Remodelling a nanobody against a tautomerase family protein

The surface at issue lies on a tautomerase family protein from Hydrogenophaga, of which the sequence used here may be a single domain. It is a largely helical stretch near the N-terminus, where acidic side chains are mixed with small hydrophobic ones, a histidine and an arginine.

The target: MPIIKFHVPDHPADDQALAQMADRIHEVCVGALQAQPDAIQLLIVPSRVLCGQPVYIEVLYREQPHRNAPVMAQLMQVLAAQSQAVFGATPRIRCIAVDQRLLHALH

The starting binder, a nanobody of 115 residues: QVQLQESGGGLVQAGGSLRLSCAASGSISSLGRTTWYRQAPGKQREWVATMTSSGKTYYASSVEGRFTLSRDNAKNTVYLQMNSLKPEDTAVYYCNLIYGGFSYWGQGTQVTVSS

This is the structural model for those sequences.
């Protein structure tokens, strides 16, 4: 963890742009969030938007002392820049902290 | 469509070296995210190393300092140089490629390290 989902309406994006986006997001997760490199999950989820902004980004992350407001703001800045560059849209972003004592997971 | 072929596995004595190759072919214009996994008999598959599309590398703690990723973009091939091999490195090694949002797997290559 983190798990990052881009909910995007039908939008053409080339494979190289998607790969570069994944690299930049992975880098900020490893660097700023100090995430394990193999624990980062990044997905594009096709959506039909009935109201709200065209791109919605949801981040689930384990709460940790070093993942404070400045660190999460740094992640959100990267996500917003990538959404604009790849999908041409300013996203709505929600970062949701999960208490690891309540998380049940299989690897 | 993309196809992956691993090669370079074999039998080696402890302390020895092997270089694995993961060659991608088909409808691919550049290497994406390439990951090596390994699976020993009776064990779960484990992550070994990842190379990003930009060429940054990450390693599991069990192999860091001994294994090195590299690539040849002209051949669409990623290499795993495995040095100072130990019997616990014995496994089938699998290459995974994520390209265009899709995941591709090779058939695996056996690495056997004898004491």
């Amino acid at each position: 963890m983190p798990i990052i989902k881009f909910h995007v309406p039908d939008h053409p994006a080339d494979d190289q742009a998607l790969a570069q986006m994944a690299d930049r997001i992975h880098e900020v997760c490893v660097g700023a969030l100090q995430a394990q490199p193999d624990a980062i999950q990044l997905l594009i989820v096709p959506s039909r938007v009935l109201c709200g902004q065209p791109v919605y980004i949801e981040v689930l992350y384990r709460e940790q002392p070093h993942r404070n407001a400045p660190v999460m703001a740094q992640l959100m800045q990267v996500l917003a820049a990538q959404s604009q560059a790849v999908f041409g849209a300013t996203p709505r972003i929600r970062c949701i902290a999960v208490d690891q004592r309540l998380l049940h997971a299989l690897h | 469509q993309v196809q992956l072929q691993e090669s370079g596995g074999g039998l080696v004595q402890a302390g020895g070296s092997l270089r694995l190759s993961c060659a991608a072919s088909g409808s691919i214009s550049s290497l994406g995210r390439t990951t090596w996994y390994r699976q020993a008999p009776g064990k779960q598959r484990e992550w070994v190393a990842t190379m990003t599309s930009s060429g940054k590398t990450y390693y599991a703690s069990s192999v860091e300092g001994r294994f090195t990723l590299s690539r040849d973009n002209a051949k669409n091939t990623v290499y795993l140089q495995m040095n100072s091999l130990k019997p616990e490195d014995t496994a089938v090694y699998y290459c995974n490629l994520i390209y265009g949002g899709f995941s591709y797997w090779g058939q695996g290559t056996q690495v056997t390290v004898s004491s």

Nothing here was measured: the structures are models, and each effect on binding is a computed judgment of the modelled interface. Residues are numbered sequentially along each chain, with no antibody numbering scheme. Every swap was made in the nanobody, and each mutant was compared with the running best. At first that was the starting design, which had no reliable placement on the target.

The first mutant, G101→L in CDR3, was predicted to be harmful. Leucine added a hydrophobic side chain and restricted a flexible backbone, but neither version found a dependable pose, so there were no contacts to explain the loss. The starting design stayed in place.

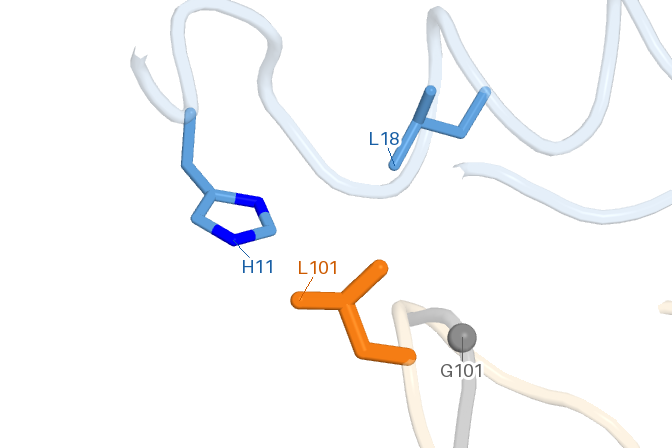
G101→L with target H11 and L18, showing the old side chain in gray, the new one in orange and the target's residues in blue. The close-ups each come from a single predicted structure, whose polar contacts are dashed; the discussion ignores those that don't recur across predictions.

With T52→E in CDR2, predicted binding was reduced. The position of the nanobody was uncertain both before and after. A new carboxylate may be unwelcome on a helix that already carries D23 and E27, though no contact showed this. The swap was dropped.

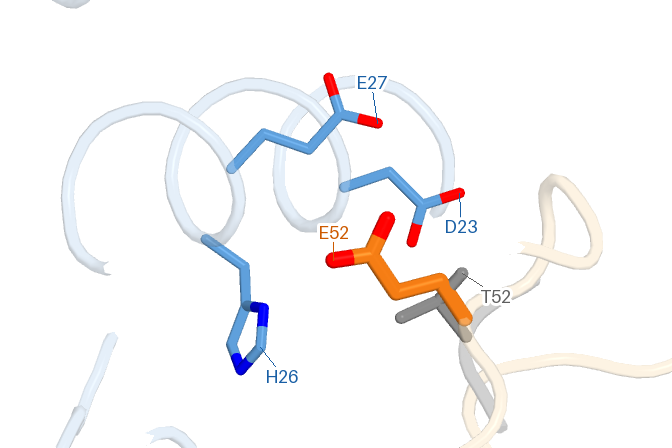
T52→E, drawn with target D23, H26 and E27.

T52→Y improved predicted binding, and the nanobody now settled on the helix. The tyrosine lay against target H26 and E27 and hydrogen-bonded to both the side chain and the backbone of H26. A broad ring with a polar tip can cover a partly polar surface while still satisfying its hydrogen-bonding groups, which probably supplied an anchor that threonine could not. This mutant became the running best.

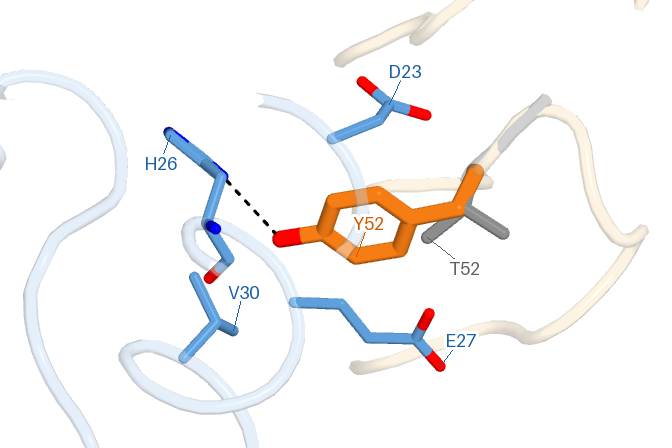
T52→Y with target D23, H26, E27 and V30, the old binder laid onto the new pose.

S54→K, two residues further along CDR2, was predicted to be harmful. The serine had only grazed target E27, and with lysine the pose became uncertain. A positive charge beside a glutamate looks attractive, but no dependable salt bridge emerged, and the slight original contact does not account for the loss. Serine was retained.

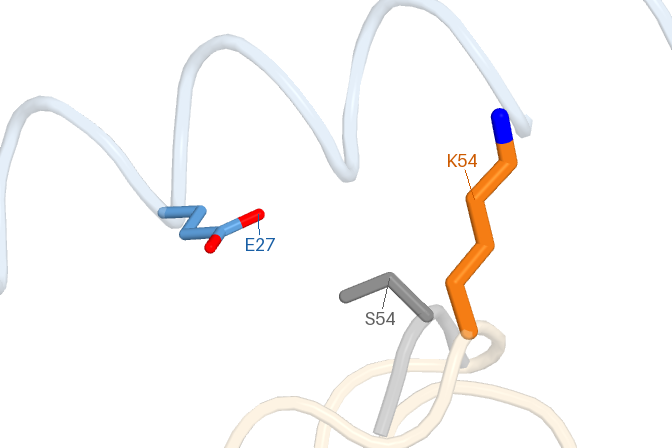
S54→K beside target E27.

In CDR1, R33→W reduced predicted binding. The arginine had formed a salt bridge with target D23 and rested against H26, whereas the tryptophan mutant had no clear placement. An indole offers plenty of surface to a histidine but no charge to an aspartate, so the missing ion pair was a likely cause. The running best kept its arginine.

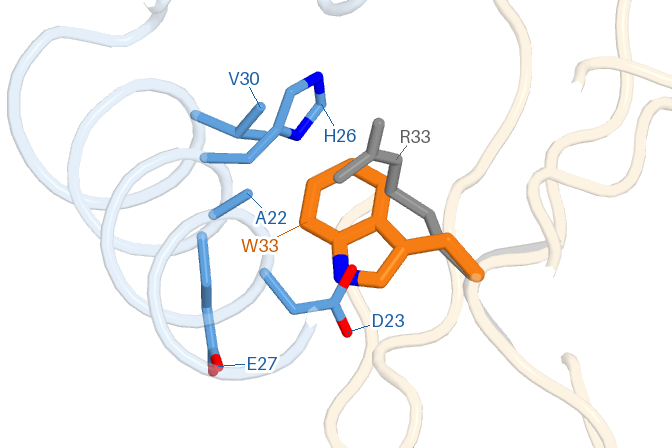
R33→W with target A22, D23, H26, E27 and V30, the mutant laid onto the earlier design's pose.

R33→P was predicted to be very harmful, and it too left the pose unresolved. Proline has neither the charge to pair with target D23 nor the length of the arginine that had lain along H26. Its ring may also have constrained CDR1 awkwardly. It was not kept.

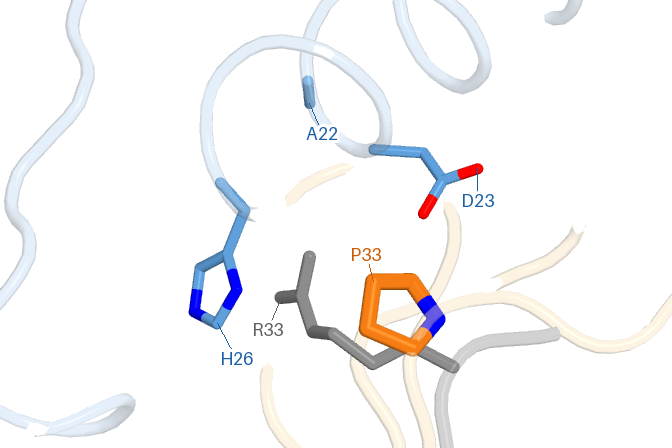
R33→P, shown with target A22, D23 and H26.

Predicted binding fell sharply with Y52→R. The tyrosine's hydrogen bonds to target H26 and its contact with E27 gave way to an ill-defined complex. Arginine is long and can donate hydrogen bonds, but a charge complementary to the nearby acids apparently could not replace the shape of a rigid ring. Y52 stayed.

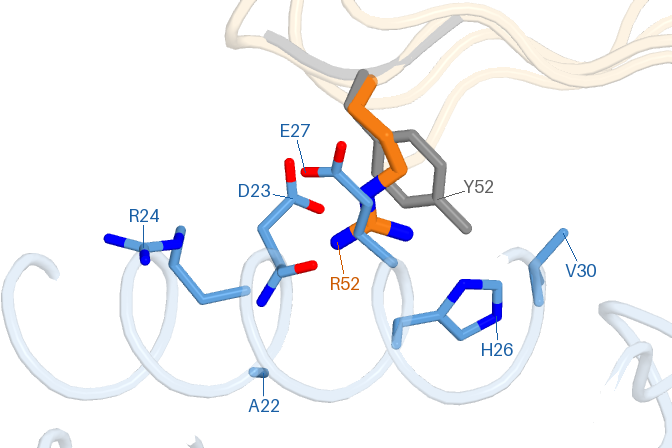
Y52→R with target A22, D23, R24, H26, E27 and V30, the mutant laid onto the earlier design's pose.

S54→A left predicted binding essentially unchanged. The serine's glancing contact with target E27 disappeared, and alanine made no consistent contact of its own, which suggests the hydroxyl had contributed little. With nothing gained, the running best stood.

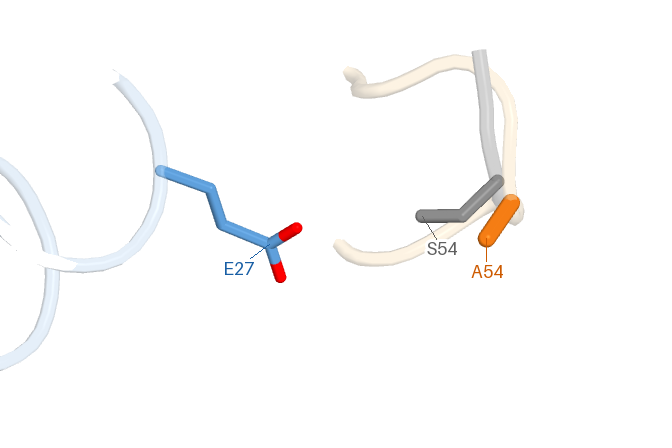
S54→A next to target E27.

Y58→V, at the far end of CDR2, greatly reduced predicted binding. This tyrosine had hydrogen-bonded to target E27 and lain across E27, V30 and G31, and without it the nanobody could not be placed reliably. A glycine leaves an open patch on a helix that suits a flat ring. Valine was probably too short to cover it and had no hydroxyl for the glutamate. The swap was discarded.

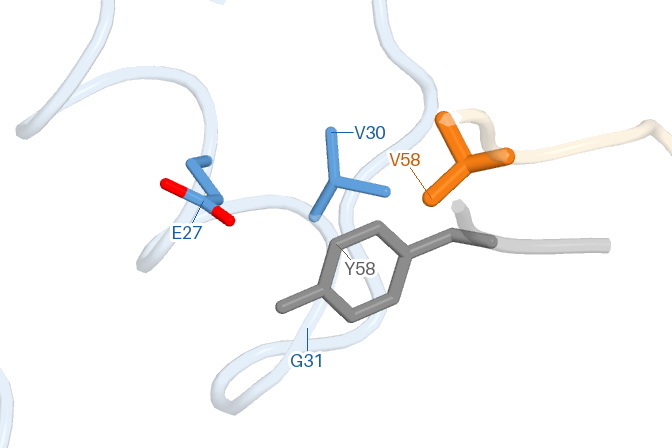
Y58→V with target E27, V30 and G31.

Y52→V was predicted to do severe harm. Valine is close in shape to the original threonine, and the pose was again undefined, with none of the tyrosine's contacts to target H26 and E27 established. Hydrophobic character alone did not seem sufficient here, and tyrosine was kept.

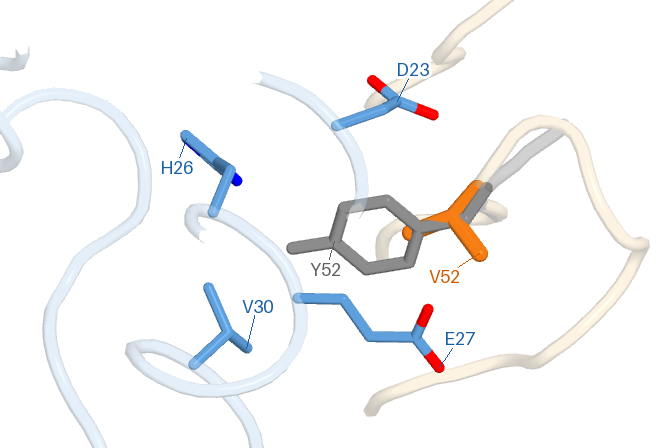
Y52→V with target D23, H26, E27 and V30, the mutant laid onto the earlier design's pose.

For R33→S, predicted binding was strongly reduced. The salt bridge to target D23 and the contact with H26 were lost along with the pose. Serine puts no special strain on a backbone, so proline's rigidity was not needed to explain the earlier result. All three replacements lacked a positive charge, which pointed to the ion pair, and tryptophan's bulk may have softened its loss. R33 remained.

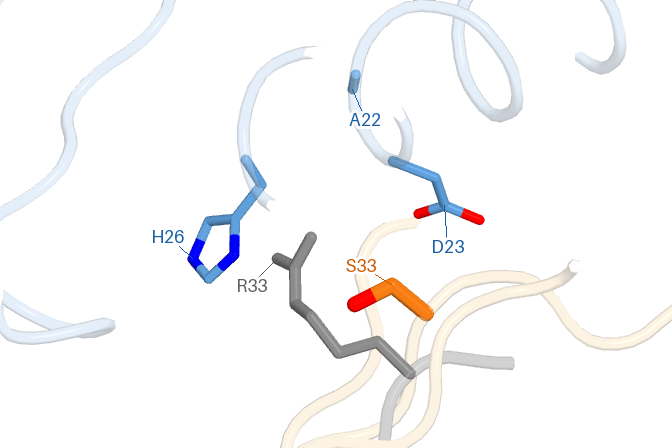
R33→S, drawn with target A22, D23 and H26.

Y58→H caused a large drop in predicted binding and left no trustworthy pose. Histidine is aromatic and can hydrogen-bond, but its ring is smaller and its polar atoms sit closer to the backbone. It presumably could not reach target E27 while covering V30 and G31 as tyrosine had, and it was set aside.

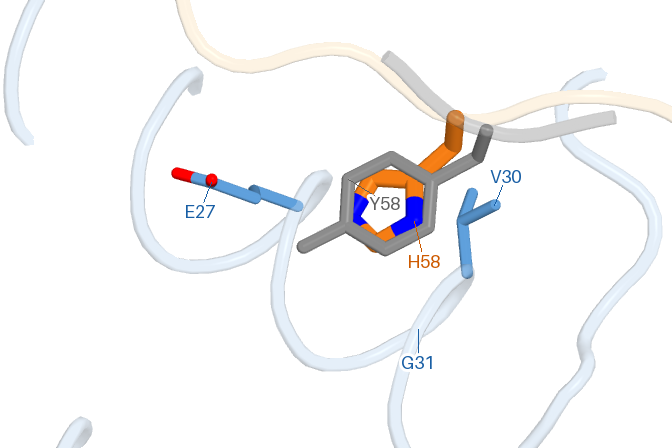
Y58→H, shown with target E27, V30 and G31.

Y58→N was predicted to be harmful, though less so than valine or histidine. Again the placement became uncertain, and the tyrosine's contacts with target E27, V30 and G31 had no replacement. All three substitutes were shorter than tyrosine, but the contacts do not say why asparagine cost least. Y58 was retained.

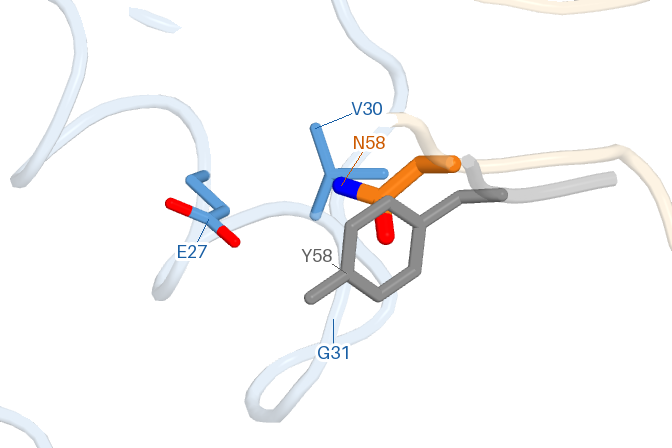
Y58→N against target E27, V30 and G31.

With T50→N, at the start of CDR2, predicted binding declined. Threonine had merely brushed target P37, yet the mutant lost its defined pose. So slight a contact explains little, and it is possible that the branched threonine helped to position neighbouring nanobody side chains. The running best was unaltered.

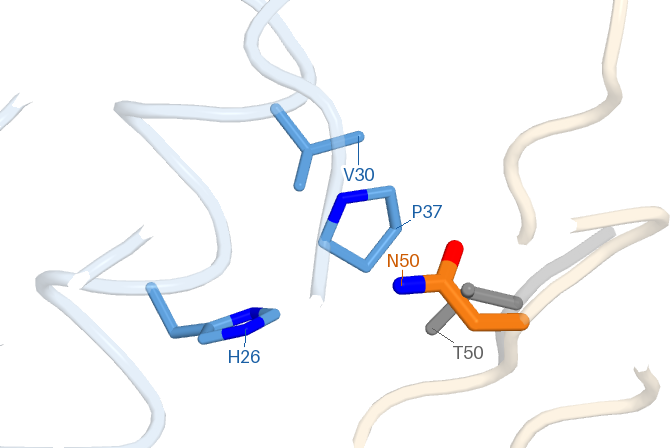
T50→N with target H26, V30 and P37.

G101→L, now made in the design carrying Y52, greatly improved predicted binding. Glycine had made no lasting contact, while leucine nestled against target D15, L18 and A19, toward the N-terminal end of the helical stretch. The leucine and alanine there offer a small hydrophobic patch that suits an aliphatic side chain. The same swap had been predicted to hurt the starting design, so it apparently paid off only once Y52 held the nanobody in position. The double mutant became the running best.

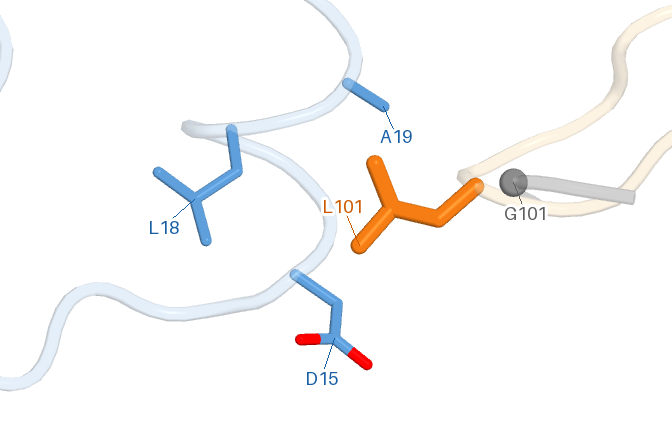
G101→L with target D15, L18 and A19.

S54→Y was predicted to be helpful. Where serine had hardly reached target E27, tyrosine lay against R24 and E27 and hydrogen-bonded to E27 and to the backbone of D23. Other contacts appeared too: nanobody R45 formed a salt bridge with target D38, and Y52 gained contact with D23 and a hydrogen bond to the backbone of E27. The ring probably covered surface that serine and alanine were too small to reach and that a flexible lysine covered poorly, although those were tested without L101. Some of the gain may have come from the whole nanobody seating more closely. Y54 joined Y52 and L101 in the running best.

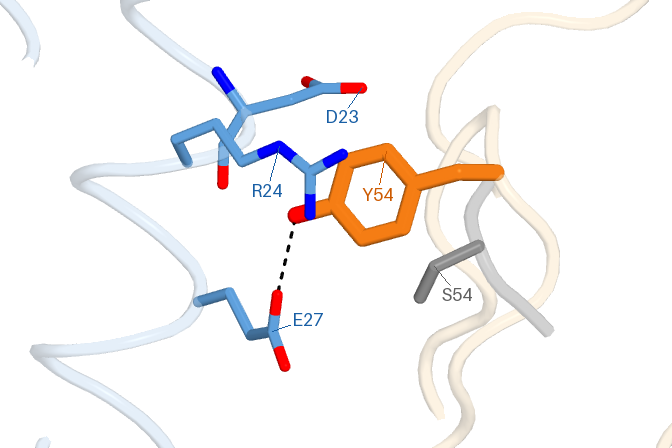
S54→Y, drawn with target D23, R24 and E27.

The reversion Y52→T reduced predicted binding drastically. Tyrosine had been in contact with target D23, H26 and E27, with hydrogen bonds to the H26 side chain and the backbones of H26 and E27. With threonine the pose dissolved even though Y54 and L101 were present, suggesting that both depended on this anchor. The tyrosine stayed.

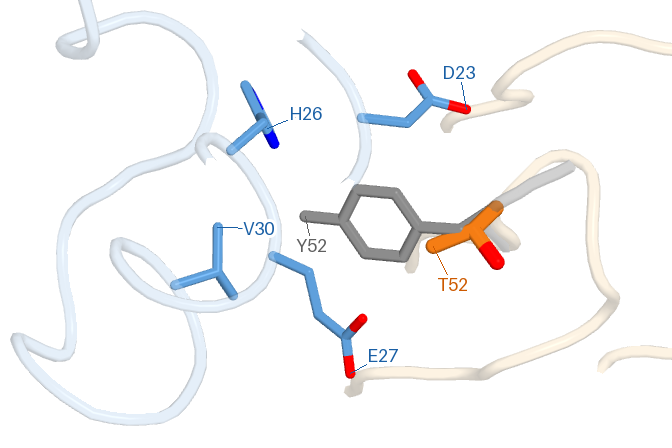
Y52→T with target D23, H26, E27 and V30, the mutant laid onto the earlier design's pose.

L31→A in CDR1 was predicted to be harmless, with no real benefit either. Neither side chain engaged the target consistently, as expected for a position outside the interface. Nanobody Y54 picked up a contact with target D23, but that made no appreciable difference, and the swap was not carried forward.

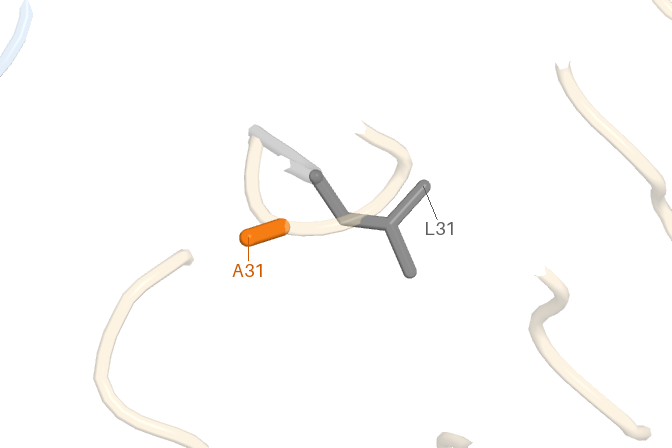
L31→A, with no target residue close enough to be drawn.

The best design overall was T52→Y + S54→Y + G101→L. Its predicted binding was greatly improved over the start, and its modelled interface was well defined.

Its sequence: QVQLQESGGGLVQAGGSLRLSCAASGSISSLGRTTWYRQAPGKQREWVATMYSYGKTYYASSVEGRFTLSRDNAKNTVYLQMNSLKPEDTAVYYCNLIYGLFSYWGQGTQVTVSS

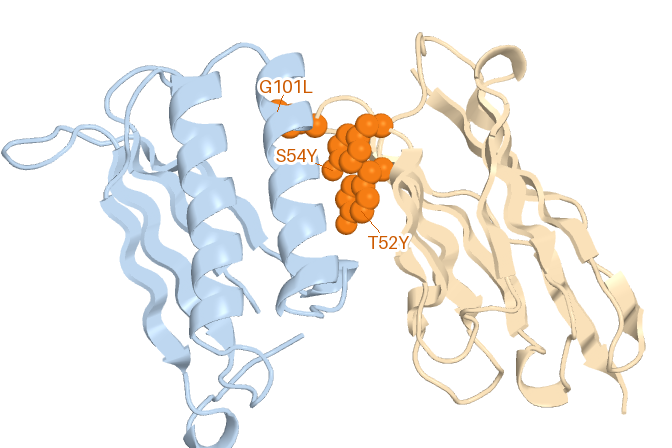
The whole final complex, with the target in pale blue, the binder in pale orange and the side chains that differ from the start as orange spheres.

On this target, the predictions favor a binder that lays tyrosines along the helix from D23 to G31, combining flat rings with hydrogen bonds. Nanobody position 52 needs one over target D23, H26 and E27, position 58 needs one over E27, V30 and G31, and position 54 benefits from one over R24 and E27. They also favor arginine at 33 to pair with target D23 and, once the pose is anchored, leucine at 101 against target L18 and A19. The model shows further support from nanobody S53 at target D23, K56 at E27, W47 at V30 and P37, and Y37 and R45 at D38, though none of these was varied. The things to avoid are smaller residues at 52 or 58, loss of the arginine at 33, and asparagine in place of T50. Adding positive charge at 52 or 54 simply because the helix is acidic was also predicted to weaken binding.